# A nanobody against a Piscibacillus glyoxalase-family protein

The starting design was a nanobody whose CDR3 loop lay along a strand of its target, a glyoxalase/bleomycin resistance protein/dioxygenase superfamily protein from Piscibacillus halophilus. All structures and binding outcomes here were predicted by computation, and none was measured.

Target sequence: MSEKFIERIDAVFLPVNDLEKSLQWYQETFNFEIVWRNERMVGLLIVPNVGFHLVEVPDWKPDNRYTPINFAVKNADDVREILINQGVKVSEWRQGQPKRFDFWDLSGNAISLIEL

Starting nanobody: DVQLVESGGGLVQAGGSLRVSCAASGRTSSISDVGWFRQAPGKEREFVAAIGWSGSFTYYADSVKGRFTISRDSAKNTVYLQMNSLKPEDTAVYYCAAVPKGSTYYIDRPEDYNYWGQGTQVTVSS

Backbone model:
């Protein structure tokens, strides 16, 4: 019987156009914990052991034909209103379940936000 | 080699202000980000603030947010820590520290910083 030796997805690495501006944006919008950095990257934690790291890629142009990252929240209505009030670009509600919408960061990356 | 020298420490009354400086000399092109740490008697060295090589990234410990401001003058190879609204709890030896270019480091871990100054004493009287 094969053993499970992958413990978790440790982190995602998201390309951004401007590391310092994107870091400030994510800090102001989501208040993720900053833990490490180098010249081209910054390490953020969403919660303990869940990394959401930014990587500076000059001239990054996201291909948003699919949104491979989902942020899960307990109340999507409340979070959507918070994002709108902060000036974040958000989509209309997507059809179907789970209840969800997309938002866009400063680099144009689309991320889906879903209700648990 | 790189040498870091702190200056500007001293005695100040609670509610007062003080600016400490960290001057870098030697192979200064080999260092990147700079952090400030502090150590009170009988306590572990704790993180205070950090600044990126360009000066645009700044990060602060919760205990000093809104009171301390870190800044950098690249032409003078000097990092400053402006400390306002000082409290007796801020009394400590303040150390500047730096990381080499190309290194990955945890911002609040002293062991990840490769270069250290000798420290400057800040004493806040009540």
């Amino acid at each position: 019987m094969s053993e499970k030796f992958i413990e978790r997805i440790d982190a995602v690495f998201l390309p951004v156009n401007d590391l310092e501006k994107s870091l400030q944006w994510y800090q102001e919008t989501f208040n993720f914990e900053i833990v490490w950095r180098n010249e081209r990257m910054v390490g953020l934690l969403i919660v303990p052991n869940v990394g959401f790291h930014l990587v500076e890629v000059p001239d990054w142009k996201p291909d948003n034909r699919y949104t491979p990252i989902n942020f899960a929240v307990k109340n999507a209505d409340d979070v959507r209103e918070i994002l709108i009030n902060q000036g974040v670009k958000v989509s209309e509600w997507r059809q179907g379940q789970p209840k969800r919408f997309d938002f866009w960061d400063l680099s144009g990356n689309a991320i889906s936000l879903i209700e648990l | 080699d790189v040498q870091l020298v702190e200056s500007g420490g001293g005695l100040v009354q609670a509610g007062g202000s003080l600016r400490v400086s960290c001057a870098a000399s030697g192979r200064t092109s080999s260092i990147s980000d700079v952090g400030w740490f502090r150590q009170a008697p009988g306590k572990e060295r704790e993180f205070v603030a950090a600044i990126g090589w360009s000066g645009s990234f700044t990060y602060y410990a919760d205990s000093v947010k809104g009171r301390f401001t870190i800044s950098r003058d690249s032409a003078k190879n000097t990092v400053y820590l402006q400390m306002n609204s000082l409290k007796p709890e801020d009394t400590a030896v303040y150390y500047c520290a730096a990381v080499p270019k190309g290194s990955t480091y945890y911002i609040d871990r002293p062991e990840d910083y490769n270069y250290w100054g000798q420290g400057t004493q800040v004493t806040v009287s009540s």

Residues are numbered sequentially along each chain, without an antibody numbering scheme. In CDR3, Tyr105 and Ile107 paired backbone to backbone with target Arg37 and Val35, while Gly102, Thr104 and Tyr106 met the stretch from Val35 to Glu39. In CDR1, Asp33 formed a salt bridge with target Arg37. In CDR2, Phe57 and Tyr59 covered target Leu23, Arg37 and Ile34. Each trial mutated the best design so far, the incumbent, and was compared with it.

## CDR2 and CDR1 around target Arg37

Trial 1 made F57M, replacing a ring that rested on target Leu23, in a helix, and on Arg37. The mutation was a predicted setback for binding. The variant could not be placed reliably on the target, so any explanation is tentative, but flexible methionine may cover these side chains less well than a flat ring.

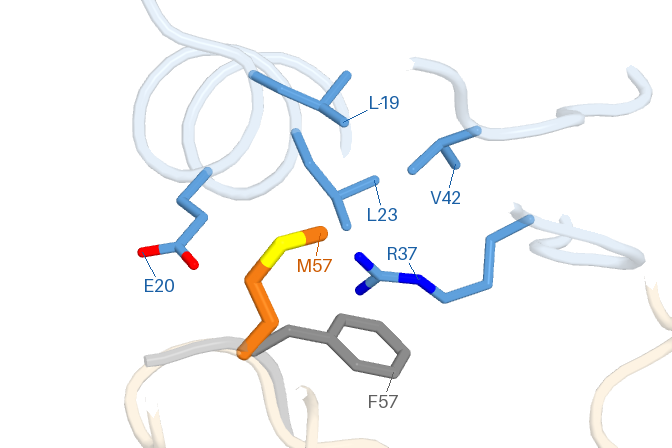
F57M near target Glu20, Leu23 and Arg37, with the old side chain gray, the new one orange and target residues blue. Only one of the repeated predictions is pictured each time, with dashes for its possible hydrogen bonds; the discussion ignores those that don't recur across predictions.

Trial 2 made S32Y in CDR1, where serine only grazed target Glu39. Relative to the incumbent, predicted binding improved, and the mutation was kept. Tyr32 lay against target Arg37, Asn38 and Glu39, hydrogen bonding to Arg37 and the Asn38 backbone. Its long, polar-tipped ring apparently reached a surface that serine could not.

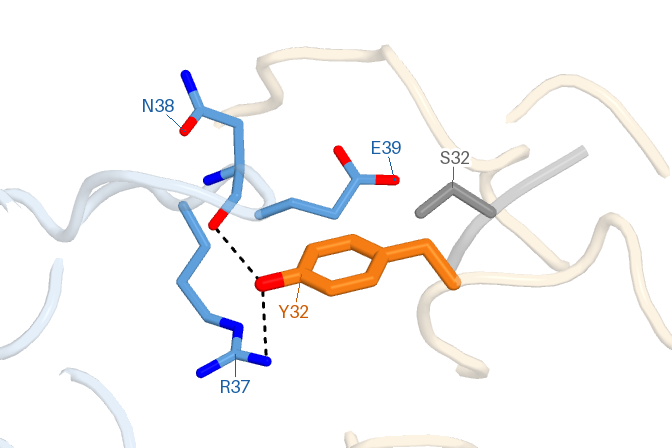
S32Y beside target Arg37, Asn38 and Glu39.

Trial 3 made Y32H, exchanging that ring and its contacts with target Arg37 through Glu39. The variant's computed binding was judged worse. Histidine touched only Glu39. Although aromatic and polar, it was probably too short to make tyrosine's hydrogen bonds.

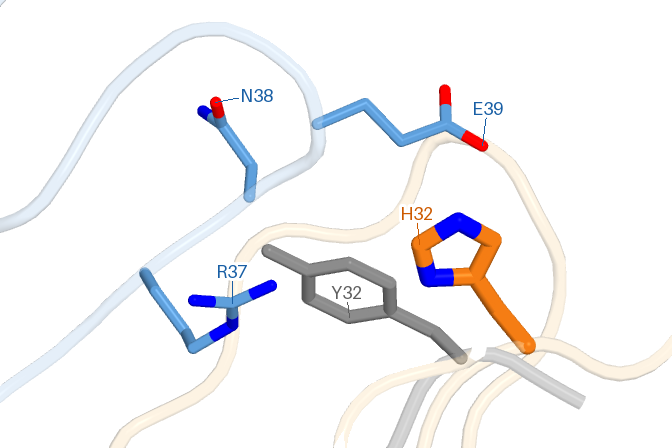
Y32H beside target Arg37, Asn38 and Glu39.

## CDR3 along the target strand

Trial 4 combined S103Q and I107L. Ser103 had brushed target Arg37 through Glu39, while Ile107 sat against Ile34 and Arg37 and paired with the Val35 backbone. The mutations made the binder stickier in the model, and both were carried forward. Gln103 remained peripheral, whereas Leu107 kept isoleucine's contacts and added target Trp36. Leucine's different branching may have fitted better, but neither mutation was tested alone.

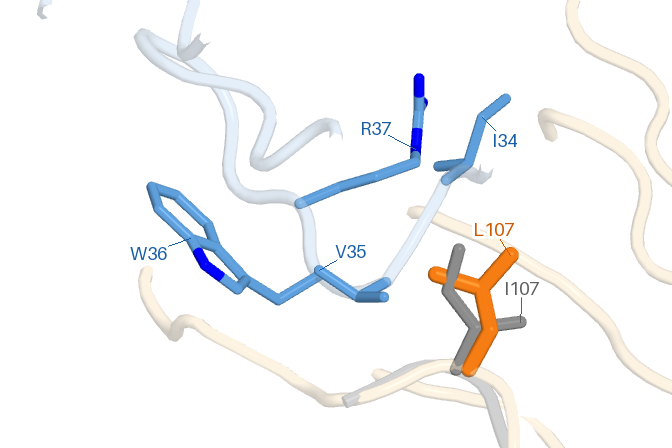
I107L against target Ile34, Val35, Trp36 and Arg37.

Trial 5 made Y106F, removing the hydroxyl from a ring lying on target Val35 and Trp36. This was a large predicted setback. Phe106 retained only Trp36, and binder Tyr59 lost a hydrogen bond that it made to the target Ile34 backbone in the incumbent. The hydroxyl had no identified partner on the target, so the contacts did not fully explain so large an effect.

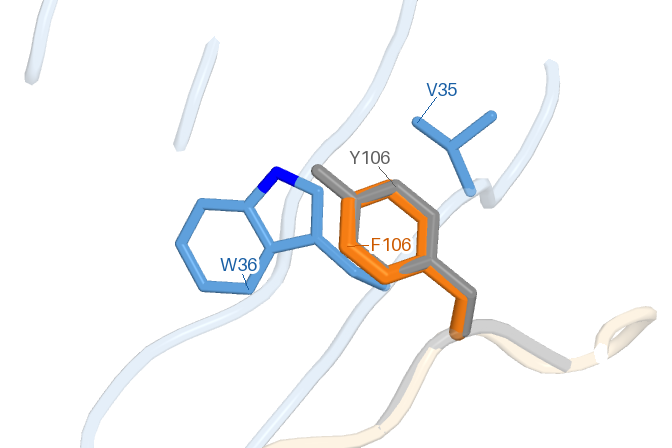
Y106F beside target Val35 and Trp36.

## The residues flanking the strand

Trial 6 made Y32L, replacing the CDR1 tyrosine that spanned target Arg37 through Glu39. Predicted binding deteriorated sharply, and no dependable binding arrangement emerged. Leucine offers bulk without hydrogen bonding, which probably suited this polar patch poorly.

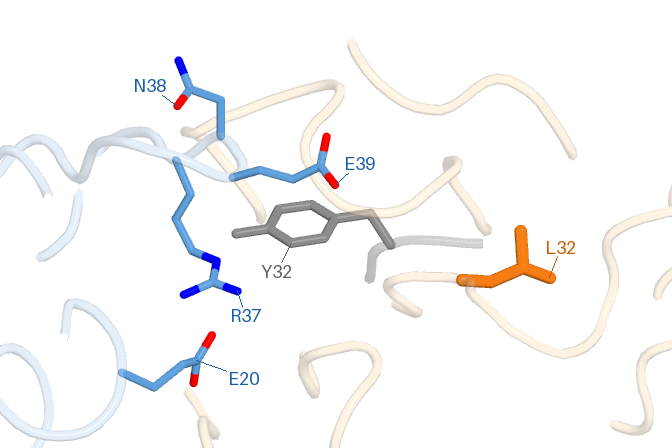
Y32L, overlaid on the incumbent's pose, near target Arg37, Asn38 and Glu39.

Trial 7 made Y59F in CDR2, where tyrosine both rested on target Ile34 and hydrogen bonded to its backbone. The variant's computed binding was judged far worse, and its position on the target was uncertain. Since only a hydroxyl was removed, the bond to the strand's backbone was probably an important anchor.

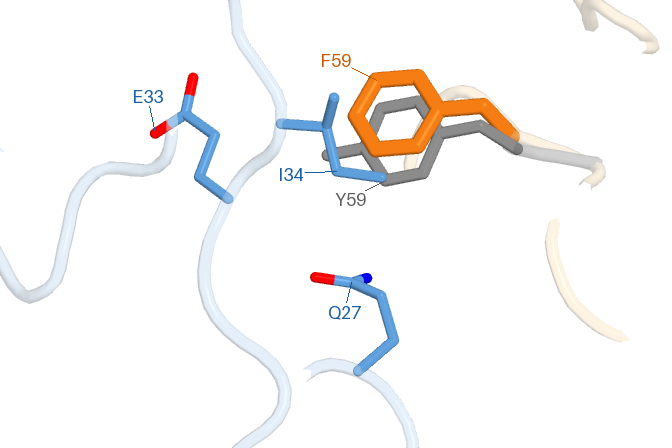
Y59F, overlaid on the incumbent's pose, near target Gln27, Glu33 and Ile34.

Trial 8 made Y32T, again replacing the ring bonded to target Arg37 and Asn38. The mutation left the modelled binder much less sticky. Threonine held no consistent contact with the target, suggesting that a hydroxyl was useful here only on a side chain long enough to deliver it.

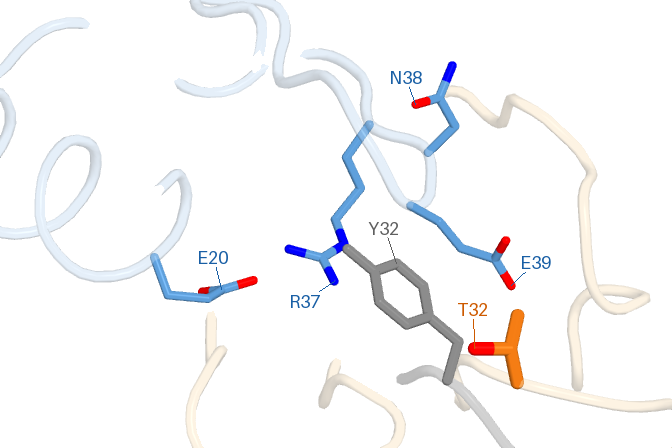
Y32T near target Arg37, Asn38 and Glu39.

Trial 9 combined D33R and Y106T. Binder Asp33 had formed the salt bridge with target Arg37, and Tyr106 had covered Val35 and Trp36. Together the mutations were a large predicted setback, leaving no trustworthy model of the complex. Arginine would face a like charge and threonine would cover less hydrophobic surface, but their effects could not be separated.

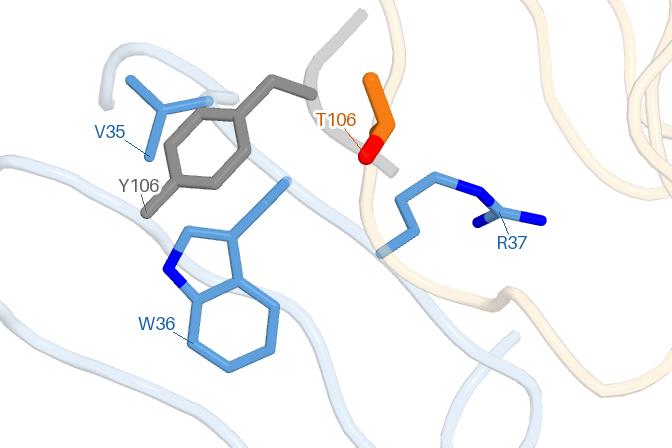
Y106T, overlaid on the incumbent's pose, near target Val35, Trp36 and Arg37.

Trial 10 made Y59W at the tyrosine that touched target Ile34 and bonded to its backbone. Predicted binding deteriorated greatly. Tryptophan lay against target Glu33 and Ile34 but lacked the hydrogen bond. As with phenylalanine, an aromatic surface alone seemed insufficient.

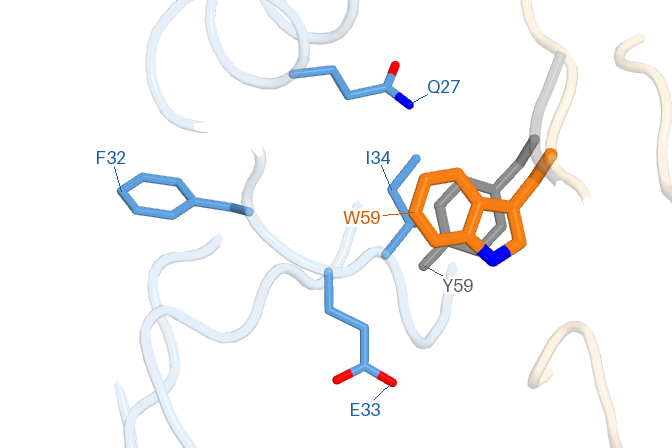
Y59W near target Gln27, Phe32, Glu33 and Ile34.

## Charged and polar contacts along the strand

Trial 11 made D108K in CDR3, where aspartate had no persistent contact with the target. The variant's computed binding was judged better, and it became the incumbent. Lys108 formed a salt bridge with target Glu33. The likely reason was that a long, positive side chain could reach and complement this acid, which aspartate would tend to repel.

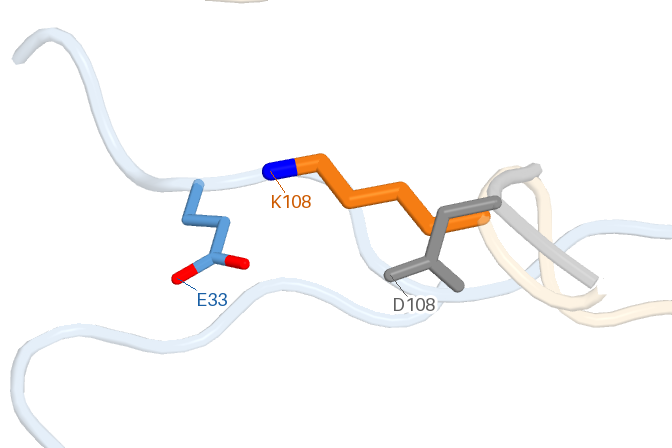
D108K beside target Glu33.

Trial 12 combined Y59F and K101N. Tyr59 had bonded to the target Ile34 backbone, and Lys101 in CDR3 had only skimmed Glu39. The pair made the modelled binder less sticky. Phe59 still touched Ile34 without the hydrogen bond, and Asn101 had no lasting contact. Elsewhere, binder Ser56 lost the hydrogen bonding to target Glu20 present in the incumbent, and Gly102 now bonded to the backbone of target Glu39. The result agreed in direction with Y59F alone, leaving the role of K101N unclear.

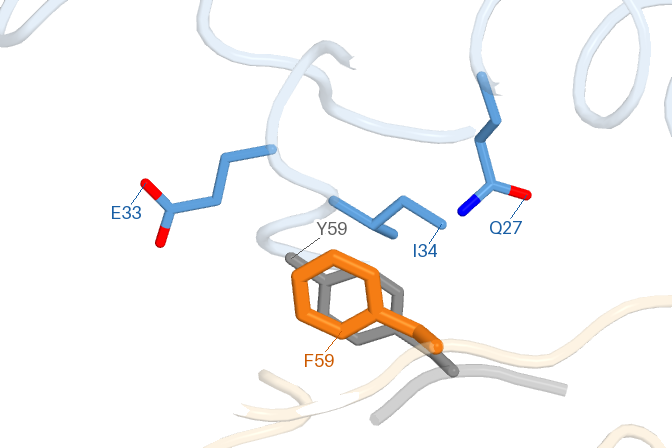
Y59F near target Gln27, Glu33 and Ile34.

Trial 13 made D33S, removing the CDR1 charge paired with target Arg37. This was a large predicted setback. Ser33 did not stay in contact, binder Ser56 lost its hydrogen bonding to target Glu20, and Phe57 came away from Leu23. The salt bridge therefore seemed to help hold CDR2 against the helix as well.

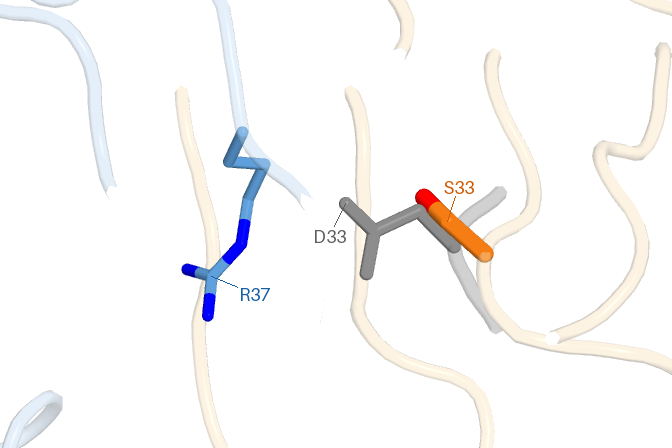
D33S beside target Arg37.

Trial 14 made K108R at the lysine paired with target Glu33. Predicted binding stayed about the same, and lysine was retained. Arginine kept the salt bridge, lay against Glu33 and hydrogen bonded to the target Ile34 backbone. These additions brought no clear gain, suggesting that the positive charge mattered most.

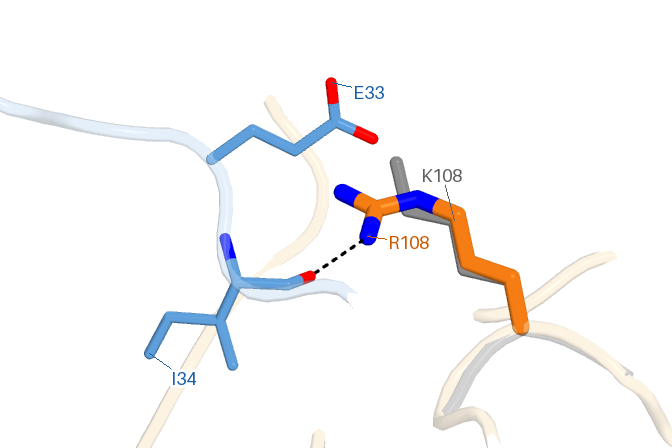
K108R beside target Glu33 and Ile34.

## Target Glu39 and the middle of the strand

Trial 15 combined Y32T and G102S. Tyr32 had spanned target Arg37 through Glu39, and the Gly102 backbone had hydrogen bonded to Glu39. The variant's computed binding was judged far worse. Thr32 again lacked stable contact, and Ser102 merely grazed Glu39. Binder Phe57 gained contact with target Ile34, but Ser56 lost its backbone bond to Glu20 and Tyr59 its bond to Ile34. Y32T had been very damaging alone, so the cost of G102S remained unknown.

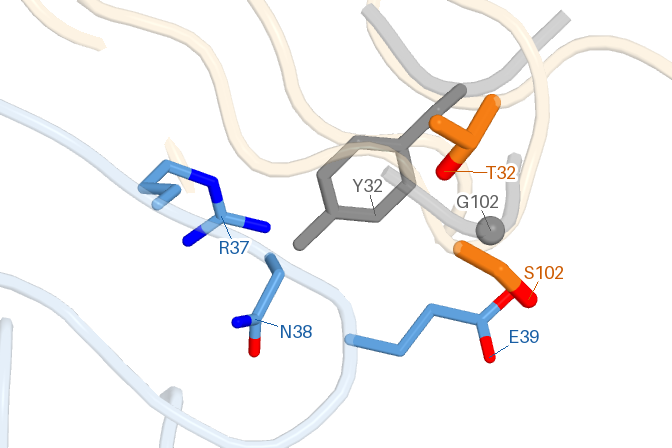
Y32T and G102S near target Arg37, Asn38 and Glu39.

Trial 16 combined G102K and L107F. Gly102 had bonded to target Glu39, while Leu107 sat against Ile34, Trp36 and Arg37 and paired with the Val35 backbone. The mutations left the modelled binder much less sticky. Lys102 hardly met Glu39 despite its opposite charge. Phe107 kept leucine's contacts and also pressed on Val35, but binder Tyr105 no longer rested on target Arg37. The loop may have needed glycine's flexibility or been crowded by the ring; the trial could not distinguish these.

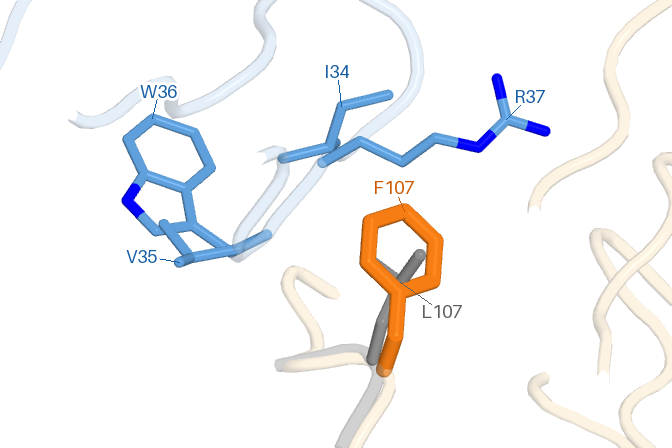
L107F against target Ile34, Val35, Trp36 and Arg37.

## What the target favored

The best design came from trial 11 and carried S32Y, S103Q, I107L and D108K. Its predicted binding was far better than that of the start, and its interface was modelled with confidence.

Final nanobody: DVQLVESGGGLVQAGGSLRVSCAASGRTSSIYDVGWFRQAPGKEREFVAAIGWSGSFTYYADSVKGRFTISRDSAKNTVYLQMNSLKPEDTAVYYCAAVPKGQTYYLKRPEDYNYWGQGTQVTVSS

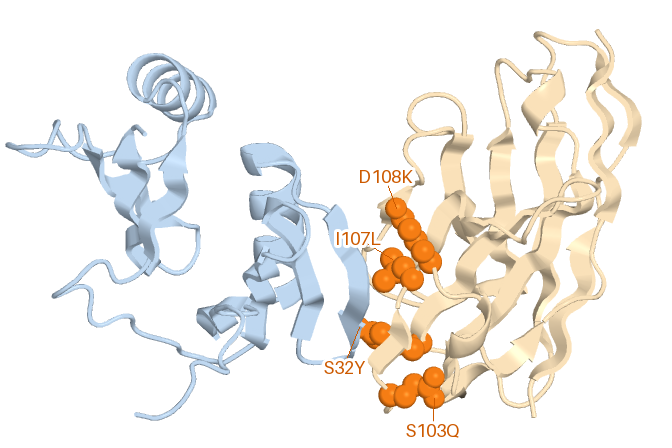
The final complex, with the target pale blue, the binder pale orange and side chains differing from the start as orange spheres.

The predictions favored a binder that paired with the target strand through the backbones of Tyr105 and Leu107, with Tyr106 over target Val35 and Trp36, Thr104 bonded to Asn38, and an aliphatic side chain at binder position 107. Around target Arg37 they favored the negative charge of Asp33, the ring of Phe57, and the reach and hydrogen bonding of Tyr32. At the strand's other end they favored Tyr59 bonded to the target Ile34 backbone, and lysine or arginine at binder position 108 facing target Glu33.

The predictions argued against removing the hydroxyl of binder Tyr59 or Tyr106, shortening Tyr32, or giving up the charge of Asp33. Keeping Gly102 and avoiding a ring at position 107 also looked prudent, though those changes were tested only in combinations. Extra contact alone did not ensure better predicted binding, and enlarging Tyr59 to tryptophan did not make up for a lost hydrogen bond.